# Mutating a minibinder against a Rhodococcus PadR family regulator

The binder covered a broad, mostly helical surface on a PadR family transcriptional regulator from an unclassified Rhodococcus, where nonpolar patches lay among charged side chains beside an exposed strand. The 66-residue minibinder met it with two helices, a short strand and loops. All structures and outcomes here came from prediction rather than measurement, and real binding may differ.

Target sequence: MVSRSASETRSGDVAIPGPVVSTAQARIGKFWSLTTSQVYRELAAMERQGLIEAGEKGPRDRKPYLLTEAGRTAFAEWIDREPGDENIRHPLLLTVAFGDHLSPERLASMLAEHRRRHEEQLAAYEQQAAADILPPHAAATLDFGILYERAVLEWFDRVRDRLEPGPVSAADRTT

Starting binder: SLLEAYLQIFPMLASQVLNDDDDDDEENEFGLTKIKIILKMFFHMMNEVAEANGEPPIVEFDDDDQ

Computed backbone of the complex, before any changes:
């Protein structure tokens, strides 16, 4: 009785459940460190807890889920909690802090590769911000991403300047 | 689109959950594992997209990827 099945191939500006869900899973799948079986185990647990309702499987064994009122309440209660302490997690900081253990060529190569990744991320955020007027909470979150990436890129420039050849070449470092 | 905007920010938000020191399978004081929290966030965001598009708030998961 639910809406369009995930197997439908319609597309356009309107969000269509099938292609939309597959695209979302593909894009965040790289971020999931857990197996598909763990995801399904958690979905089953959420269903047993009454947080979601499962519908009948459609073609290709796609299973629809609906968030219940209890699920909405559980999320609202969780998000109302006090946020934890902030932690900076930037693995490249270890590489830079102990960079004299690497050859200059290897360190420069790592820095250049990671700088490019951040440039690409910033461009993606800026393109999204220019494309649409977003709801305020989404816009504020995207703003953080943009400011964060800009700060990281400035840091890369400062690292390059500090690690340029010769301790007496300070004039190039300060401009 | 709103969908694309949420897809851009979701990894950033999910990383805030995964950067906790807790084990992936540990339940917090609300009985929630990290994956349950990420799934709840995903459901919430997809519901907002569906509402903006005048569509029912249904999320489907693809079983063929097992």
């Amino acid at each position: 009785m639910v809406s369009r099945s995930a197997s439908e191939t319609r597309s356009g500006d309107v969000a269509i459940p099938g292609p939309v869900v597959s695209t979302a899973q593909a894009r965040i799948g790289k971020f999931w460190s857990l197996t598909t079986s763990q995801v399904y185990r958690e979905l089953a647990a959420m269903e047993r807890q009454g947080l979601i309702e499962a519908g009948e499987k459609g073609p290709r064994d796609r299973k629809p889920y609906l968030l219940t009122e209890a699920g909405r309440t559980a999320f609202a209660e969780w998000i109302d909690r006090e946020p934890g302490d902030e932690n900076i997690r930037h693995p490249l900081l270890l590489t830079v802090a102990f960079g004299d253990h690497l050859s200059p060529e290897r360190l420069a190569s790592m820095l250049a590769e990671h700088r490019r990744r951040h440039e690409e991320q910033l461009a993606a955020y800026e393109q999204q911000a220019a494309a649409d007027i977003l709801p305020p909470h989404a816009a504020a979150t995207l703003d953080f991403g943009i400011l964060y990436e800009r700060a990281v890129l400035e840091w890369f420039d400062r690292v390059r300047d500090r690690l340029e050849p010769g301790p007496v070449s300070a004039a190039d470092r300060t401009t | 689109s709103l969908l694309e905007a949420y897809l851009q920010i979701f990894p950033m938000l999910a990383s805030q959950v995964l950067n906790d020191d807790d084990d992936d399978d540990e339940e917090n004081e609300f009985g929630l594992t990290k994956i349950k929290i990420i799934l709840k966030m995903f459901f919430h965001m997809m519901n907002e997209v569906a509402e903006a598009n005048g569509e029912p708030p249904i999320v489907e998961f693809d079983d063929d990827d097992q």

Each round mutated the best design so far and was compared with it. Mutated positions always belong to the binder.

## Round 1: Leu7Ala, Val59Ala

Leu7, in the first helix, lay against target Ala24 and Arg27, while the strand residue Val59 shared a backbone hydrogen bond with target Tyr65. With both changed to alanine, predicted binding declined. No reliable pose emerged, so lost side-chain packing was only a possible cause. The starting design stayed.

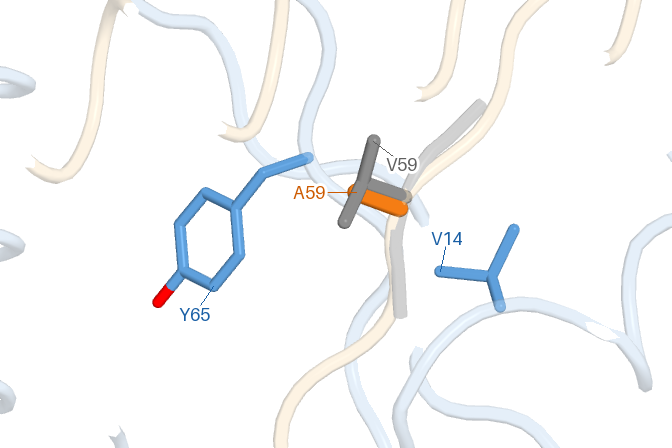
Val59Ala near target Val14 and Tyr65, with the old side chain gray, the new one orange and target residues blue. Each close-up shows one of several predicted models, with close polar atoms joined by dashes; some don't hold up in repeat predictions, and the text doesn't count them.

## Round 2: Phe10Met, Ile35Lys

Phe10 touched target Ile28, and Ile35, in the second helix, touched target Val39 and Glu42. The computed outcome was negative for binding, and the pair was dropped. The binder could not be placed with confidence, though losing an aromatic ring or adding charge beside a valine might have hurt.

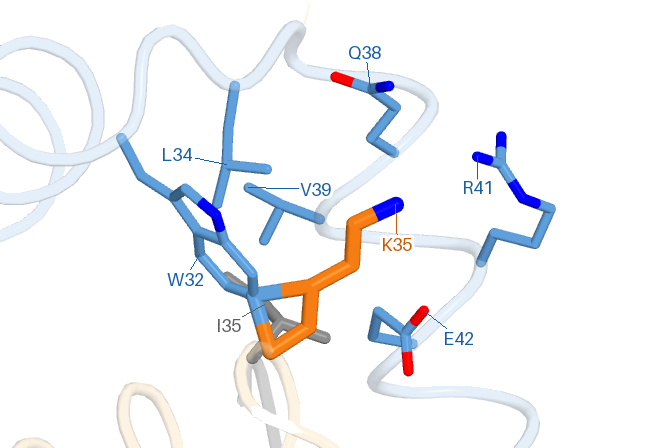
Ile35Lys with target Trp32, Val39 and Glu42.

## Round 3: Lys36Gln, Lys40Leu

On the second helix, Lys36 formed a salt bridge with target Glu42, both lysines touched target Met46, and Lys40 also reached target Phe75. These mutations made the binder much stickier in the prediction, and both were kept.

Gln36 hydrogen-bonded to target Glu42, while Leu40 nestled among target Met46, Gly71 and Phe75. Leucine probably suited that greasy patch better than a charged lysine, and glutamine preserved a polar link. Their contributions could not be separated.

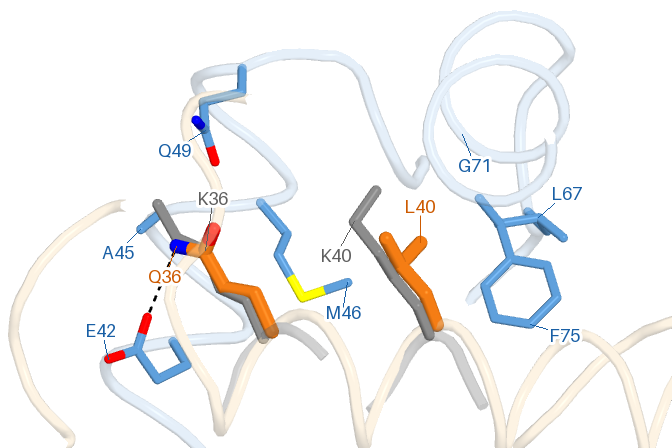
Lys36Gln and Lys40Leu with target Glu42, Met46, Gly71 and Phe75.

## Round 4: Asp63Asn, Asp64Glu

In the binder's tail, Asp63 paired with target Lys57 but sat near the like charge of target Asp61. Asp64 touched target Tyr40. The modelled hold became neither tighter nor looser. Asn63 shed both the salt bridge and the repulsion, while Glu64 gained a bridge to target Lys63, so the effects may have cancelled. Neither was kept.

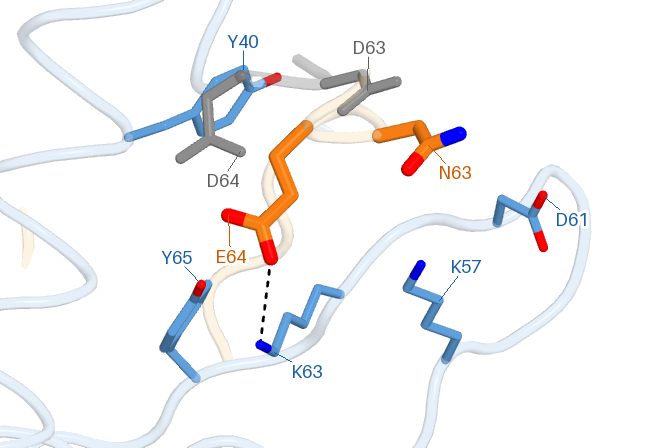
Asp63Asn and Asp64Glu with target Tyr40, Lys57, Asp61 and Lys63.

## Round 5: Leu3Gln, Glu4Gln

Near the binder's amino terminus, Leu3 rested on target Val20, and Glu4 grazed target Arg27 and Gln128. The variant was predicted to bind no differently and was set aside. Gln3 only brushed target Pro19, and Gln4 target Gln128, suggesting that the old contacts had contributed little.

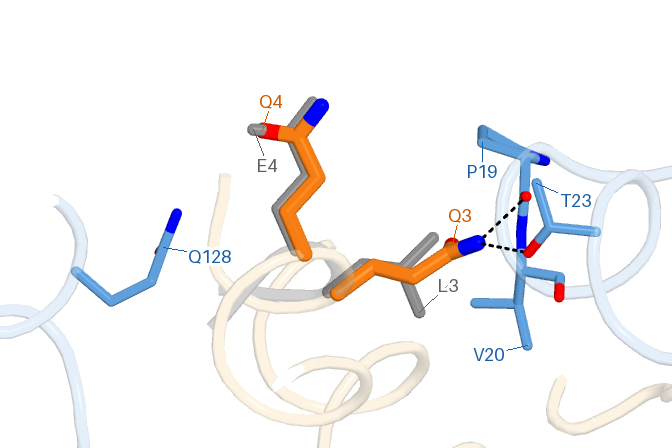
Leu3Gln and Glu4Gln with target Pro19, Val20 and Gln128.

## Round 6: Leu3Ile, Tyr6Phe, Phe10Tyr, Leu40Asp

Leu3 touched target Val20, Tyr6 covered target Leu134, Pro135 and Ala138, and Phe10 met target Trp32. Leu40 lay on target Met46, Gly71 and Phe75. In the model, this mutant looked like a step backward and was discarded.

Ile3 moved to target Val21 and Phe6 kept the tyrosine's partners, but Tyr10 had no stable contact and Asp40 retained only target Phe75. Adding polarity at those two nonpolar sites was the likeliest cost.

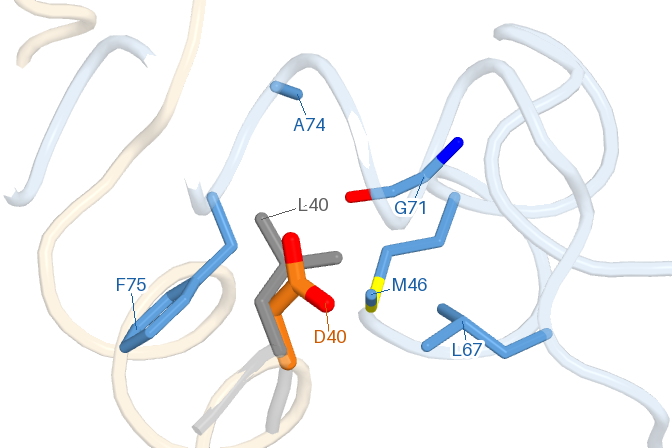
Leu40Asp with target Met46, Gly71 and Phe75.

## Round 7: Gln8Met, Ser15Lys, Leu18Met, Asn19Asp

Gln8 hydrogen-bonded to target Gln121 and touched target Tyr125 and Gln128. Farther along the first helix, Ser15 had no lasting contact, Leu18 grazed target Trp32, and Asn19 grazed target Asn87 and Arg89. Predicted binding did not change, and the set was dropped. Met8 lost the hydrogen bond but added packing on target Ala124, perhaps an even trade. The other three made no consistent contact.

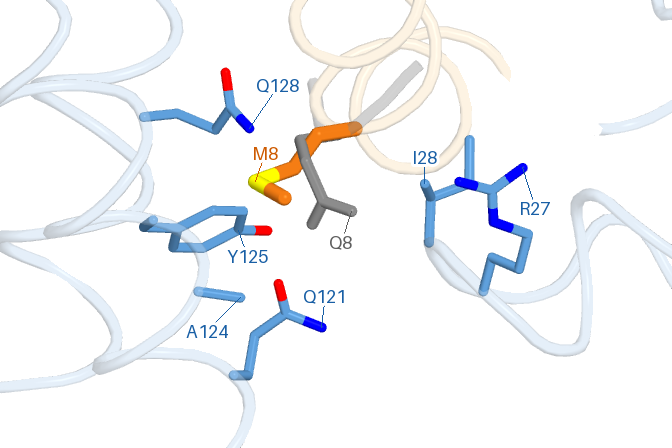
Gln8Met with target Gln121, Ala124, Tyr125 and Gln128.

## Round 8: Ser15Arg, Gln36Ala, Phe43Gln, Glu60Ala

Ser15 was free of the target, and Gln36 hydrogen-bonded to target Glu42. Phe43, in the second helix, sat among target Leu43, Ile52, Tyr65 and Leu67, while Glu60, in the strand, touched target Pro17, Arg62 and Pro64. The computed outcome was unfavorable, and none was retained.

Arg15 skimmed target Phe31, Ala36 lost the hydrogen bond, Gln43 kept only target Leu67, and Ala60 made glancing contacts. The binder shifted, and its Val59 lost the backbone bond to target Tyr65. Removing the ring from a hydrophobic pocket plausibly mattered, though it was not tested alone.

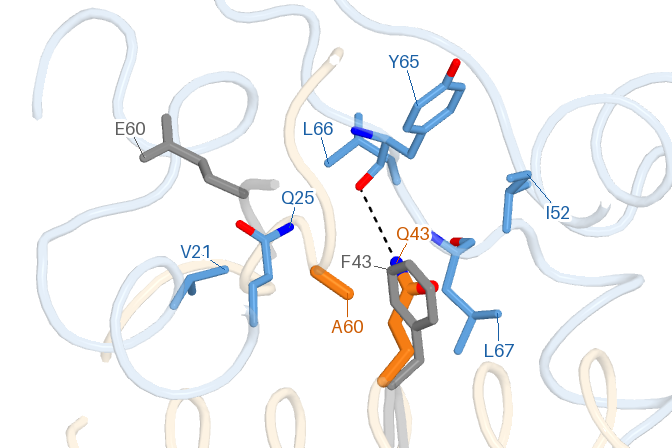
Glu60Ala and Phe43Gln with target Ile52, Tyr65 and Leu67, the old binder overlaid on the new pose.

## Round 9: Leu18Asp, His44Phe

Leu18 only skimmed target Trp32, and His44, in the second helix, touched target Phe75. The mutations left the modelled binder no more or less sticky and were not kept. Asp18 had no stable partner. Phe44 reached target Leu67 and Arg72 as well as Phe75, and the contacts did not explain why this brought no gain.

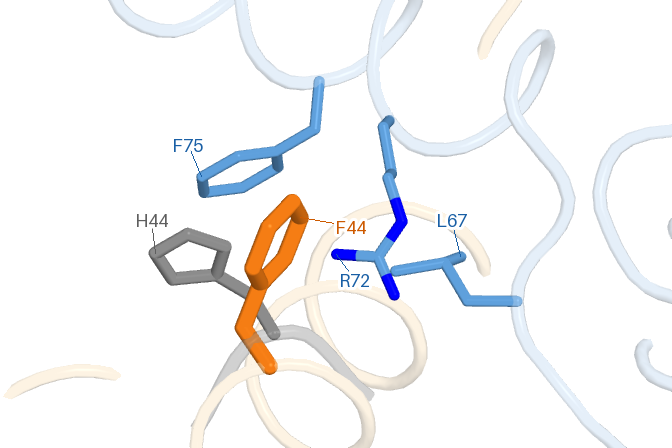
His44Phe with target Leu67, Arg72 and Phe75.

## Round 10: Glu4Asp, His44Leu

Glu4 lightly touched target Arg27 and Gln128, and His44 leaned on target Phe75. The predicted hold tightened, and this became the best design so far.

Asp4 formed a salt bridge with target Arg27, and Leu44 packed against target Leu67, Arg72 and Phe75. Phenylalanine had reached the same partners without benefit, so the gain may have come from the salt bridge, a better fit by leucine, or both.

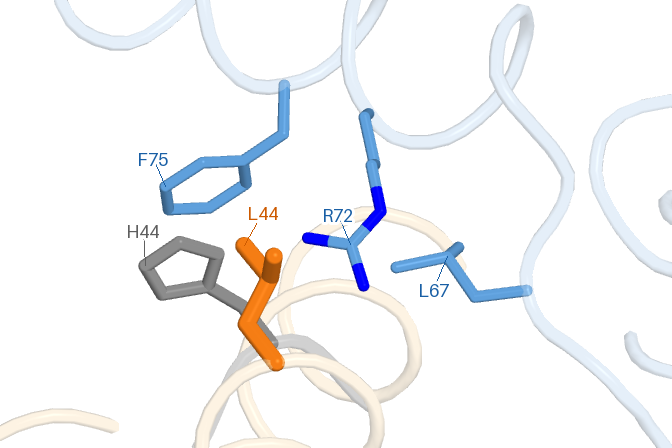
His44Leu with target Leu67, Arg72 and Phe75.

## Round 11: Gln8Lys, Met12Gln, Gln36Leu, Ile58Thr

Gln8 touched target Ala124, Tyr125 and Gln128, and Met12 lay on target Thr141 and Gly145. Gln36 hydrogen-bonded to target Glu42, and Ile58, just before the strand, rested on target Pro64 and Leu66. This variant was expected to bind worse and was discarded.

Lys8 lost target Tyr125, while Gln12 and Thr58 only grazed the surface. Leu36 touched target Met46 and Leu51 but gave up Glu42. Thinner packing and the missing hydrogen bond probably added up.

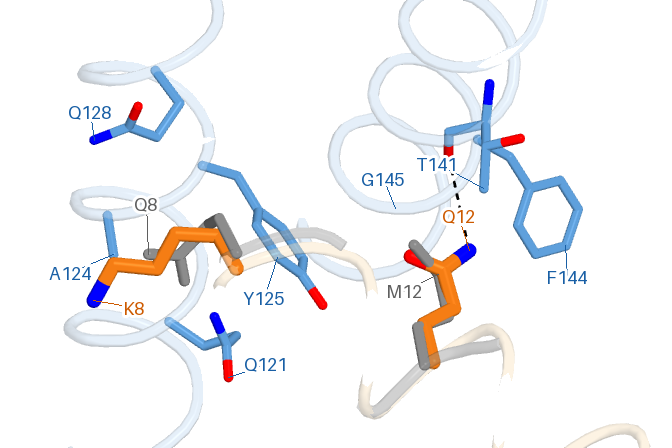
Gln8Lys and Met12Gln with target Tyr125, Gln128, Thr141 and Gly145.

## Round 12: Leu32Phe, Met41Asp

Leu32, in the loop between the helices, touched target Trp78, and Met41, in the second helix, touched target Phe75. The prediction looked like a setback, so neither was kept. Phe32 added target Leu51 and Ala74 to its contacts, while Asp41 stayed against target Phe75. A carboxylate on that aromatic surface seemed the likelier problem, although crowding by Phe32 remained possible.

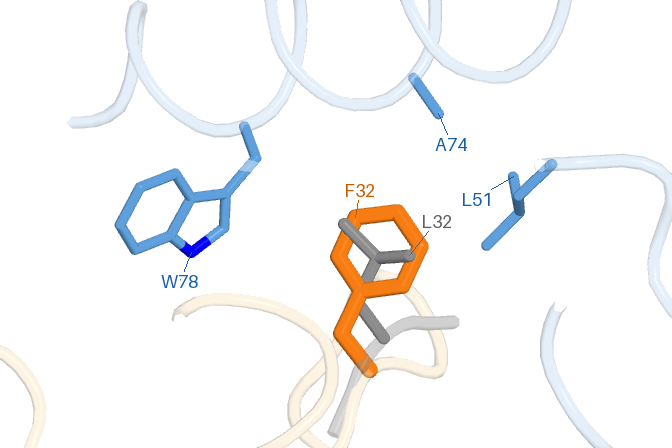
Leu32Phe with target Leu51, Ala74 and Trp78.

## Round 13: Ile9Leu, Leu32Ser

Ile9, in the first helix, fitted against target Ala138, Thr141 and Leu142, and Leu32 against target Trp78. Predicted binding fell, and the pair was dropped. Leu9 kept those partners and added target Leu134, whereas Ser32 lost steady contact. Serine was probably too small and polar to cover the tryptophan.

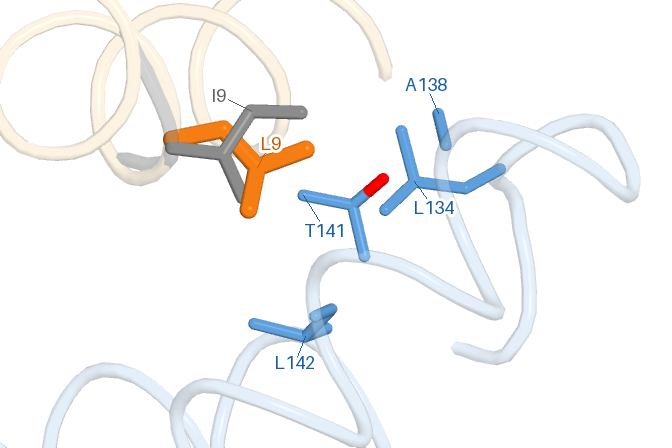
Ile9Leu with target Leu134, Ala138, Thr141 and Leu142.

## Round 14: Leu2Phe, Phe61His

Leu2 touched target Ile133 and Leu134. Phe61, in the strand, packed among target Val21, Tyr40, Leu43 and Tyr65 and shared a backbone hydrogen bond with target Lys63. The computed effect on binding was negative, and both were discarded.

Phe2 kept only target Ile133, His61 held no stable contact, and the binder shifted. The more polar histidine likely failed to anchor the strand.

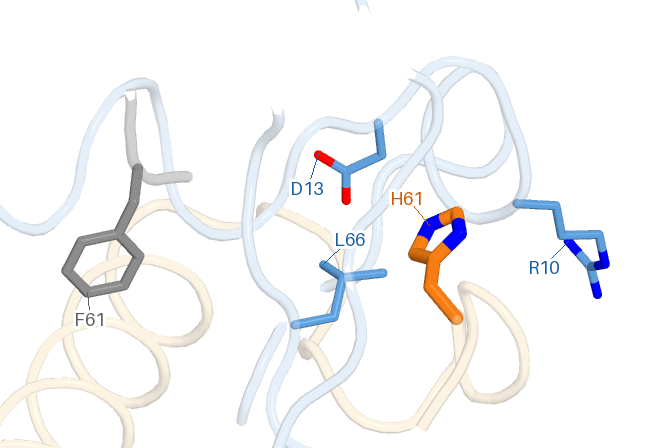
Phe61His with target Arg10, Asp13 and Leu66, the old binder overlaid on the new pose.

## Round 15: Pro11Gln, Ser15Lys, Asp22Gly, Pro57Leu

Pro11, within the first helix, touched target Phe31. Ser15 and the loop residue Asp22 had no lasting contacts, and Pro57 grazed target Tyr65 and Leu66. The mutations made the binder stickier in the model, and all were carried forward.

Gln11 and Gly22 had no steady partners, Lys15 brushed target Phe31, and Leu57 added a light touch on target Arg72. These contacts explained little. Removing a proline may have steadied the helix, whose Ile9 and Met12 now reached target Leu134 and Tyr125, respectively.

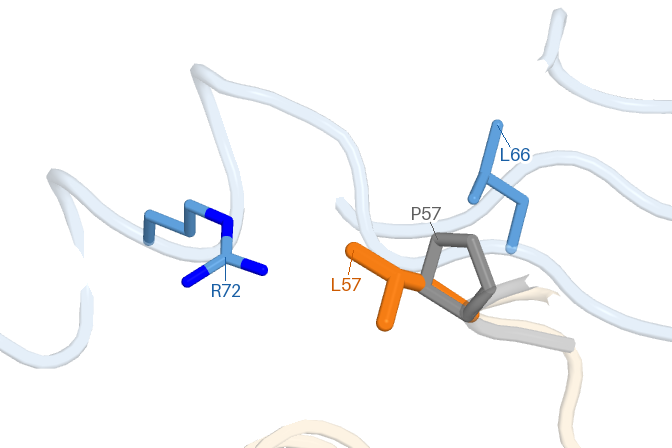
Pro57Leu with target Leu66 and Arg72.

## Round 16: Met12Ala, Glu55Ile

Met12 packed against target Tyr125 and Gly145, and the loop residue Glu55 skimmed target Val20. The modelled hold loosened, and neither was kept. Ala12 barely reached target Tyr125, and Ile55 only brushed target Ile16. As with glutamine earlier, replacing methionine appeared to cost nonpolar packing.

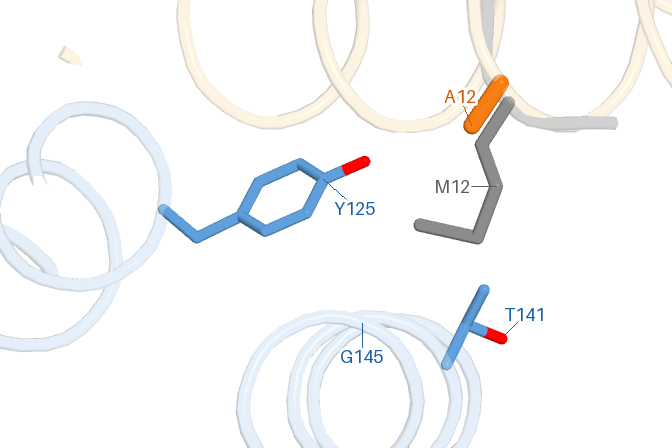
Met12Ala with target Tyr125, Thr141 and Gly145.

## The final design

The best overall came from round 15 and carried Glu4Asp, Pro11Gln, Ser15Lys, Asp22Gly, Lys36Gln, Lys40Leu, His44Leu and Pro57Leu. It was predicted to bind far better than the start, with a confidently modelled interface.

Final binder: SLLDAYLQIFQMLAKQVLNDDGDDDEENEFGLTKIQIILLMFFLMMNEVAEANGEPLIVEFDDDDQ

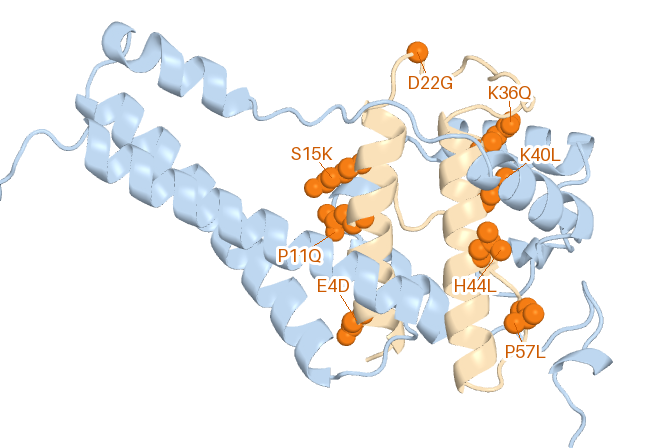
The final complex, with the target pale blue, the binder pale orange and side chains that differ from the start as orange spheres.

## What the target wanted

The predictions favored a largely hydrophobic interface, though every round combined mutations, leaving individual roles inferred. On the binder's second helix, Leu40, Met41 and Leu44 covered target Phe75, while Phe43 filled the pocket by target Ile52 and Tyr65. On the first, nonpolar Leu7, Ile9, Phe10 and Met12 met the target's helices. Binder Leu32 covered target Trp78, and Ile58 and Phe61 anchored a strand paired with the target's backbone.

Polar side chains were favored where they had partners: an acid at binder position 4 for target Arg27, and glutamine at 36 for target Glu42. The predictions argued against acids at binder positions 40 and 41, and against smaller or more polar replacements at 10, 12, 32, 43 and 61.